# Shaping a minibinder for a GIY-YIG domain protein

How can a small protein grip a surface where greasy side chains lie among acidic ones, and where helices give way to loops? That is the problem posed by this site on a GIY-YIG domain-containing protein from Flavobacteriales. Every structure and effect here is predicted, and none is measured.

Target sequence: MIDEKDIENYFIEVRDYLLNKENKVKFNLIRNQCNEVEAGVYCFFVDNKLKYIGESGCLKKRINDLLNTKNHTFRRSLGELYFSSNELYTKASSTSSYHSDIEKLLEEKMKKHLSFSHMAMKIGRKEFEEWFQKHFKEIEFLNKRTKRK

Starting binder, 69 residues: QYTEIQEIQIYLAILALKKKDIKKKMKKGSKKEKKKGKKEIKRIEKEQKELKKELKKLGGNPNVKFRLN

In silico complex, binder last:
């Protein structure tokens, strides 16, 4: 017999795994730092504070998206956070990157401050992300923006 | 902590809950919303069928029961 509480307990286990210090990895701006080709869920942390929860059909590919400002909204959020007052700063998008000097500085910031965790979750990853966002919203949820349609 | 069998059983429960929610919305929906809901239920049922086959291959119970409110 499986009920709604069993679903929530599973989601709590996934959340606890993602938030566990033992499962956080420093992001070193290296291609294929995540070798997980399966679908799953992931978190980004800035100075060990949770800032982002996401899901992907391929975790490896999604973590590699951080290597290019055009490919990940979280990277663009960091660029705005650190450099919105910089003389060379112009807003980036899915079609435009920052000035090359800003990109260099952003990459230094990411190497210093960013870590991530991930977990293969072939089944239920979208439902988990939605559940996690709802329960995390009232704690210090430091990332906003709706990147899903 | 969860075996592959347990994970598939949890996902079958998630799909059952989604079907229940869609059916509830269809009762109060327009003709267009009922048609959309029917298509989504069919898609979910196909996915459930595939997961039950996988569960059998792993030696799990494909007919595990759910109590979903």
């Amino acid at each position: 017999m499986i009920d709604e509480k069993d679903i929530e307990n599973y989601f709590i286990e996934v959340r606890d795994y993602l938030l566990n210090k033992e499962n956080k990895v420093k992001f070193n701006l290296i291609r294929n730092q995540c070798n997980e080709v399966e679908a799953g869920v992931y978190c980004f942390f800035v100075d060990n504070k949770l800032k982002y929860i996401g899901e992907s059909g391929c975790l490896k590919k999604r973590i590699n998206d951080l290597l290019n400002t055009k490919n990940h909204t979280f990277r663009r959020s960091l660029g705005e956070l650190y450099f919105s007052s910089n003389e060379l700063y112009t807003k980036a998008s899915s079609t435009s990157s920052y000035h090359s000097d800003i990109e260099k500085l952003l990459e230094e910031k990411m190497k210093k401050h960013l870590s991530f965790s991930h977990m293969a979750m072939k089944i239920g990853r979208k439902e988990f992300e939605e559940w996690f966002q709802k329960h995390f919203k009232e704690i210090e949820f430091l990332n906003k923006r709706t990147k899903r349609k | 902590q969860y075996t592959e069998i347990q994970e598939i059983q949890i996902y079958l429960a998630i799909l059952a809950l989604k079907k229940k929610d869609i059916k509830k919305k269809m009762k109060k929906g327009s003709k267009k919303e009922k048609k959309k809901g029917k298509k989504e239920i069919k898609r979910i049922e196909k996915e459930q069928k595939e997961l039950k086959k996988e569960l059998k291959k792993l030696g799990g119970n494909p007919n595990v029961k759910f109590r979903l409110n």

The binder's first helix lies against target residues I7, Y10 and F11 and reaches I123 and E127. Its C-terminal loop, or tail, runs alongside target M1 to E4. Each variant is made from, and compared with, the working design, meaning the best one so far.

## The first helix and the tail

Q: What does Q9→E/I10→Q/F66→L do to the starting binder?

A: The predicted effect is strongly negative, and the variant is dropped. Binder I10 rested against target D6, I7 and Y10, while F66 met target I2 and Q9 only grazed it. The variant cannot be placed reliably, so its contacts are unknown. Polar glutamine may suit that largely hydrophobic patch poorly, but no mutation is isolated.

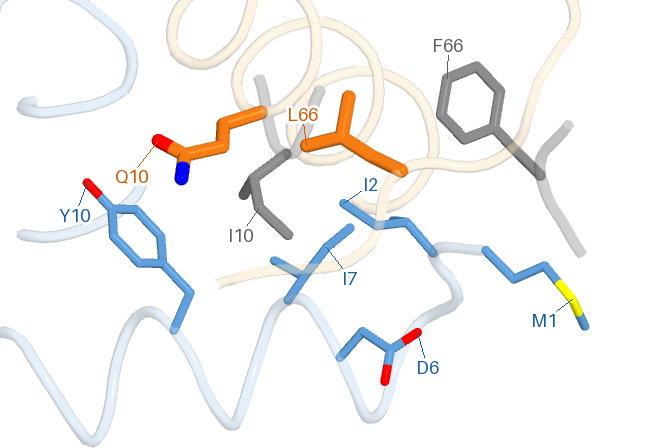
I10→Q and F66→L, with old side chains in gray, new ones in orange and target M1, I2, D6, I7 and Y10 in blue. The close-ups each come from a single predicted structure, whose polar contacts are dashed; the discussion ignores those that don't recur across predictions.

Q: How does K65→I/F66→V fare?

A: The modelled interaction gets weaker, so the starting binder stays. Binder K65 touched target M1 and formed a backbone hydrogen bond with target I2. I65 keeps neither contact, and V66 only brushes I2. The new side chains may shift the tail out of alignment.

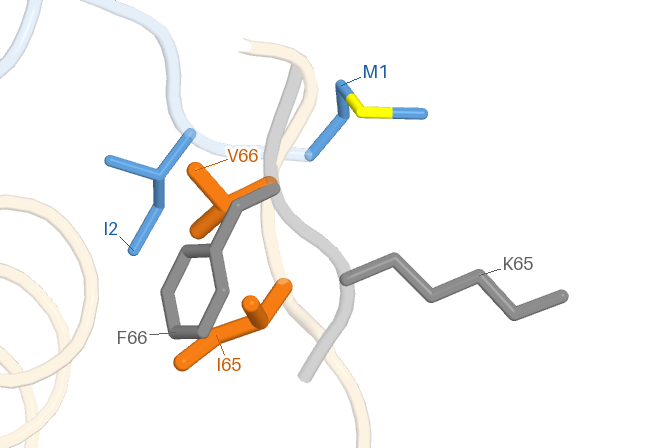
K65→I and F66→V beside target M1 and I2.

Q: What follows from V64→I?

A: It is predicted to boost binding and enters the working design. Both valine and isoleucine at this tail position lie against target I2. The extra carbon plausibly fills out an existing hydrophobic contact.

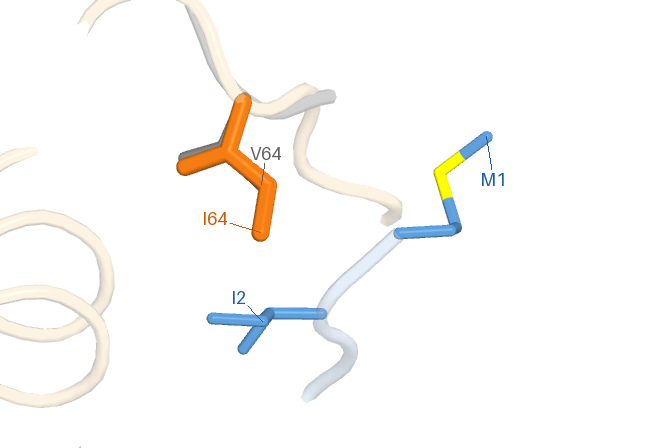
V64→I beside target M1 and I2.

Q: What is the effect of K18→R/L68→F?

A: The pair is predicted to be advantageous, and both mutations are carried forward. On the first helix, R18 preserves lysine's salt bridge to target E127. In the tail, F68 keeps leucine's contacts with target D3 and E4 and also reaches I7, though binder Q9 eases away from target I2. The broader ring may help, but arginine could share the credit.

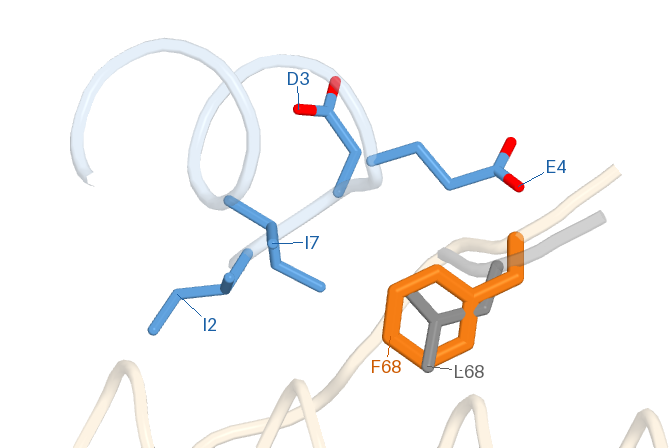
L68→F with target I2, D3, E4 and I7.

Q: What happens with F68→K?

A: It is predicted to diminish binding, so F68 stays. Lysine retains contact with target E4 but loses D3 and I7, and forms no salt bridge with either acid. Binder F66 picks up target D3 and I7, and N69 picks up D3, without making up the loss. This position appears to value nonpolar bulk over complementary charge.

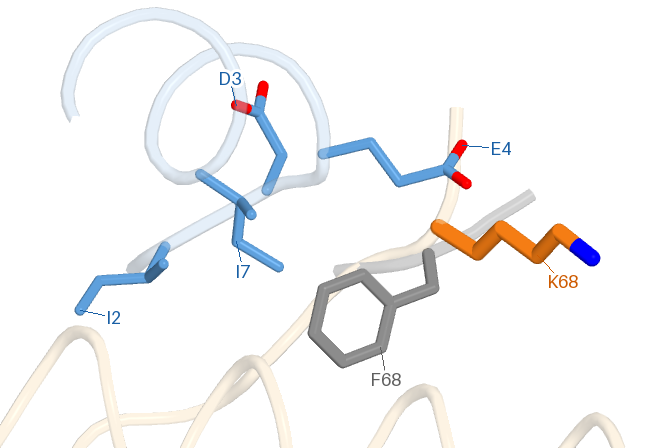
F68→K with target I2, D3, E4 and I7.

## Along the two helices

Q: How does the design respond to K36→R?

A: The predicted effect is neutral, and the working design is unchanged. Neither residue at this second-helix position contacts the target consistently, and both are positively charged. Binder I14 loses contact with target E127 at no evident cost.

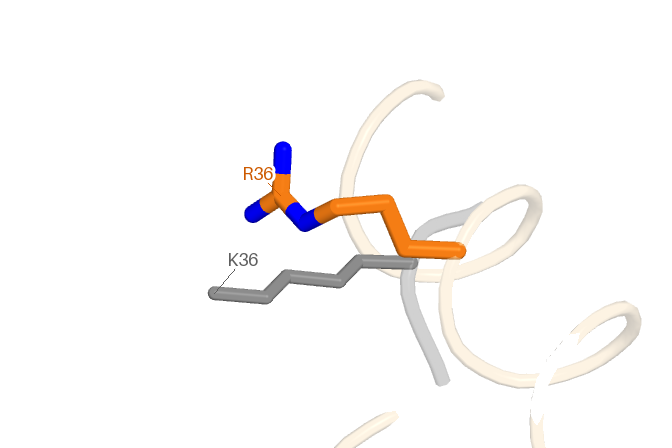
K36→R, with no target residue close enough to be drawn.

Q: What comes of Q9→N?

A: It is predicted to be tolerated, with no real gain, so Q9 stays. The shorter amide on the first helix makes fuller contact with target I2, while binder A13 loses its own contact with I2. The two shifts may cancel.

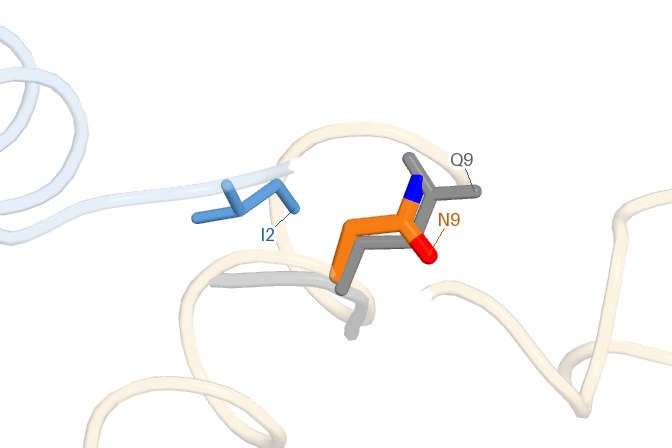
Q9→N beside target I2.

Q: Where does E7→T/K36→R/E47→D lead?

A: The modelled interaction gets stronger, and all three mutations join the working design. Binder E7 lay against target Y10 and hydrogen-bonded to it, whereas T7 only skims it. On the second helix, D47 has less contact with target I123 than E47 had, and R36 stays clear of the target. These contacts do not explain the gain. K36→R was neutral alone, which points tentatively to the other two mutations.

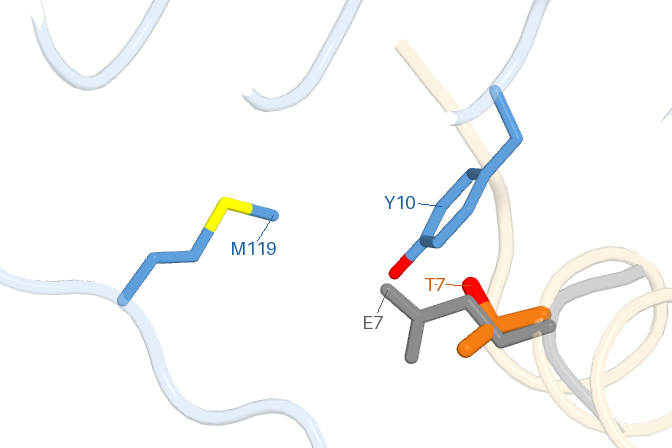
E7→T with target Y10 and M119.

Q: What does L15→Q/R18→W do?

A: The pair is predicted to be severely damaging and is discarded. Binder Q15 still meets target I123, but puts a polar amide where leucine was. W18 touches and hydrogen-bonds to target E127, yet cannot form arginine's salt bridge. Binder I14 also loses target F11. Lost charge pairing, a poorer hydrophobic match or both could be responsible.

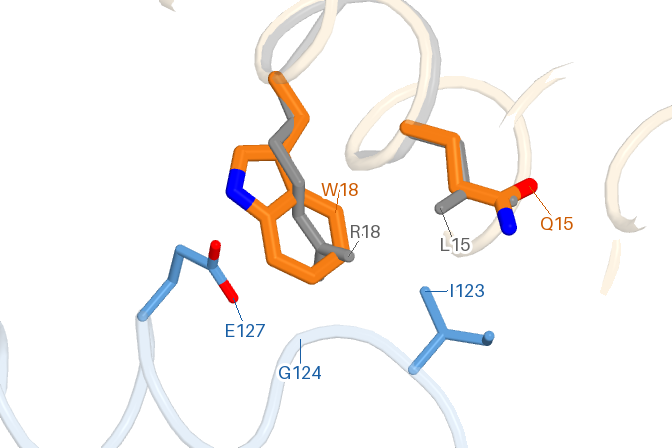
R18→W and L15→Q with target I123, G124 and E127.

## The target's N-terminus and nearby contacts

Q: How does A13→S/F66→W/F68→Y turn out?

A: The modelled interaction gets much weaker, and none of these is kept. Binder S13 holds target I7 but loses I2. W66 leaves target I2 and Y68 leaves D3 and E4, ending up in faint contact with D6 and N9, respectively. Binder K65 and R67 both lose their backbone hydrogen bonds to target I2. The tail seems displaced, perhaps because the larger rings do not fit.

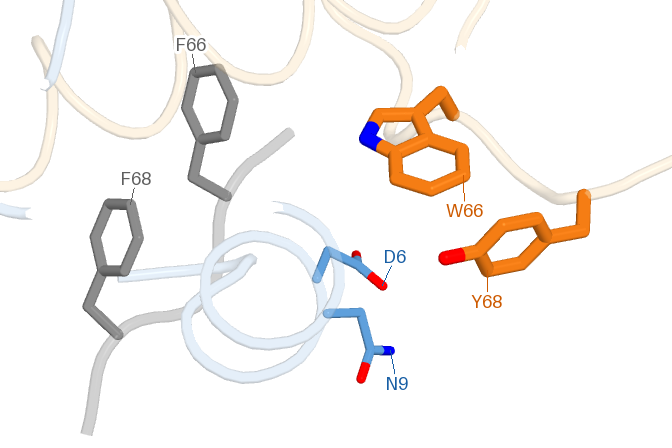
F68→Y and F66→W near target D6 and N9, with the old binder laid onto the new pose.

Q: What is the result of I64→S/K65→V/R67→L?

A: The predicted effect is sharply negative, so the tail stays as it was. Binder S64 lets go of target I2. V65 and L67 retain only glancing contact with target M1, and the backbone hydrogen bonds to I2 disappear. Binder Q9 gains contact with I2, to little avail. Although those bonds use main-chain atoms, side chains probably help position them.

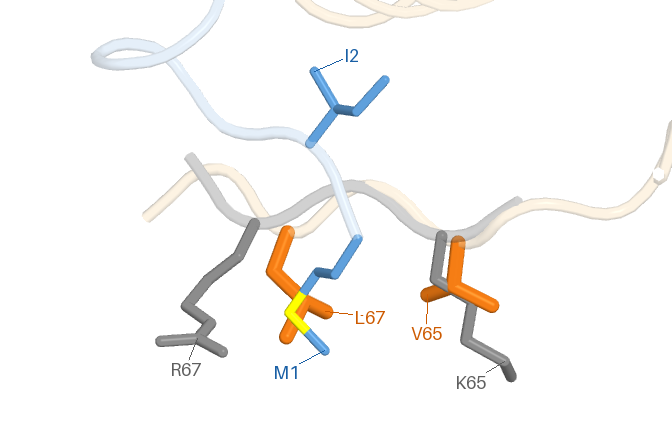
R67→L and K65→V beside target M1 and I2.

Q: What about Q1→E/Y11→E/I64→A?

A: This set is predicted to diminish binding and is not adopted. Binder Y11 covered target M121, K122 and I123 and hydrogen-bonded to the K122 backbone, while E11 keeps only I123. A64 loses target I2, and position 1 remains marginal at target E13. Elsewhere, binder Q9 gains target I2 and I14 loses target I123. Shrinking the side chains at 11 and 64 is a likely cause, though their shares cannot be separated.

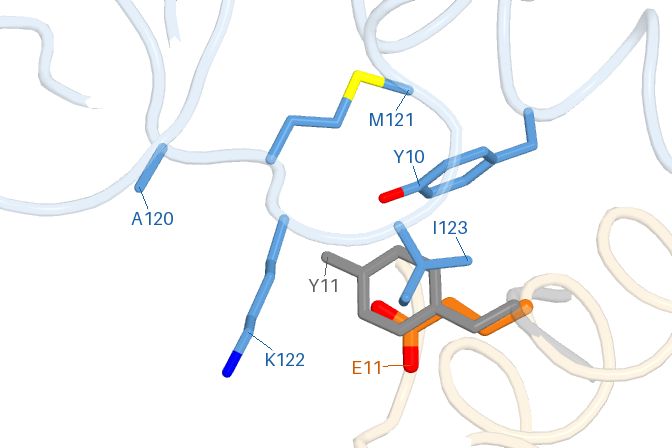
Y11→E with target Y10, A120, M121, K122 and I123.

Q: How does Q1→R/I10→G/L51→F perform?

A: It is predicted to be highly damaging and is set aside. No trustworthy bound arrangement emerges. Binder Q1 and L51 had only grazed target E13 and I123, respectively, whereas I10 sat against target D6 and Y10. Glycine removes that side chain and tends to destabilize helices, making it the leading suspect, though an unproven one.

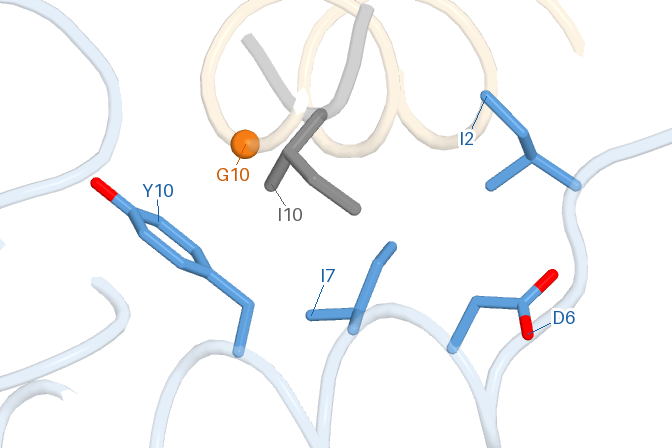
I10→G with target I2, D6, I7 and Y10.

Q: What does N69→Q do at the end of the tail?

A: The modelled interaction is essentially unchanged, so N69 stays. Asparagine had little contact with target E4, while Q69 hydrogen-bonds to it through the backbone. A bond at a mobile chain end may be worth little.

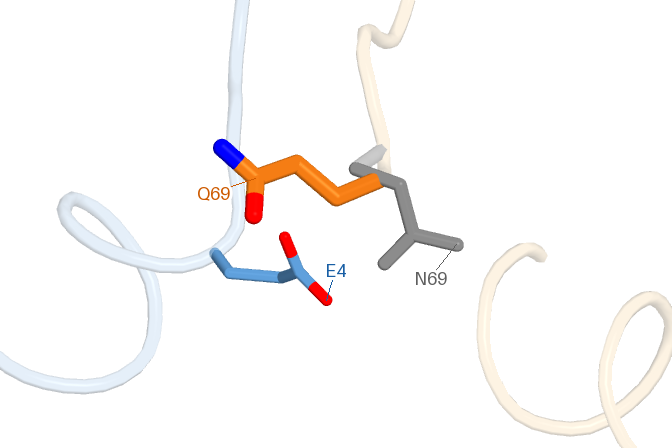
N69→Q beside target E4.

Q: What follows from A13→E/R67→S?

A: The pair is predicted to diminish binding greatly and is dropped. The new glutamate on the binder's first helix still meets target I2 and I7, placing a charge against hydrophobic groups. S67 loses target M1 and the backbone bond to I2. Binder K65 loses its backbone bond too, F66 leaves target I2, and F68 trades D3 for I2, which Q9 also gains. Either mutation could have unseated the tail.

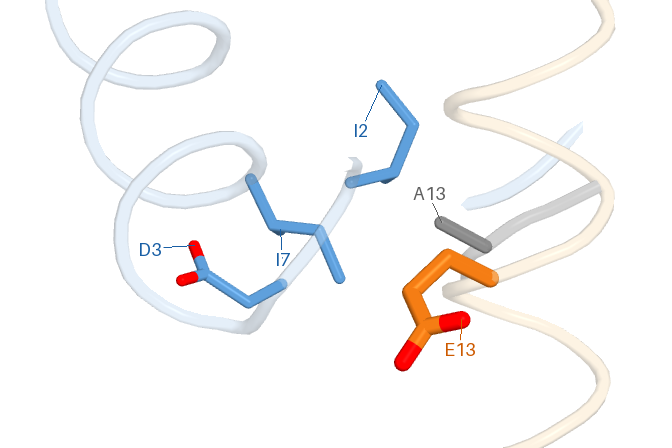
A13→E with target I2, D3 and I7.

## The contact with target I123

Q: What is the effect of L15→I?

A: It is predicted to be tolerated but brings no advantage, so L15 stays. Both isomers rest against target I123 from the binder's first helix, suggesting that this contact accepts either branching pattern.

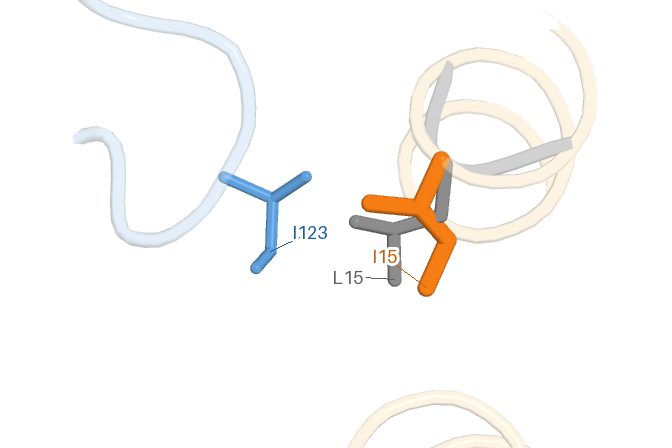
L15→I beside target I123.

## What the target asks of a binder

The best design overall carries E7→T/K18→R/K36→R/E47→D/V64→I/L68→F. Its modelled interaction is far stronger than the starting binder's, and its interface is predicted with confidence.

Final binder: QYTEIQTIQIYLAILALRKKDIKKKMKKGSKKEKKRGKKEIKRIEKDQKELKKELKKLGGNPNIKFRFN

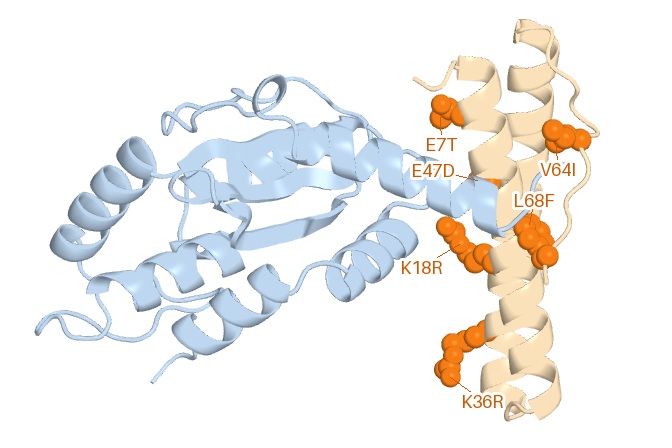
The final complex, with the target in pale blue, the binder in pale orange and side chains that differ from the start as orange spheres.

The predictions favor a tail that pairs with target I2 through the backbone of binder K65 and R67, with I64 and F66 adding hydrophobic contact to the same residue. Isoleucine outperforms valine at 64, and phenylalanine outperforms lysine at 68, beside target D3 and E4.

On the first helix, they favor keeping I10 against target D6 and Y10, small nonpolar A13 against I2 and I7, and aromatic Y11 along M121 to I123. Binder position 15 takes leucine or isoleucine at target I123, and a positive residue at 18 pairs with target E127. Binder Y2, I14 and L17 also carry the interface but are never varied. Positions 9, 36 and 69 accept conservative swaps.

The predictions argue against replacing the helix's nonpolar contacts with polar residues or glycine, giving up the salt bridge, shrinking position 64, or disturbing the tail's backbone pairing. Most of these cautions come from combined mutations, so they apply more firmly to regions than to single residues.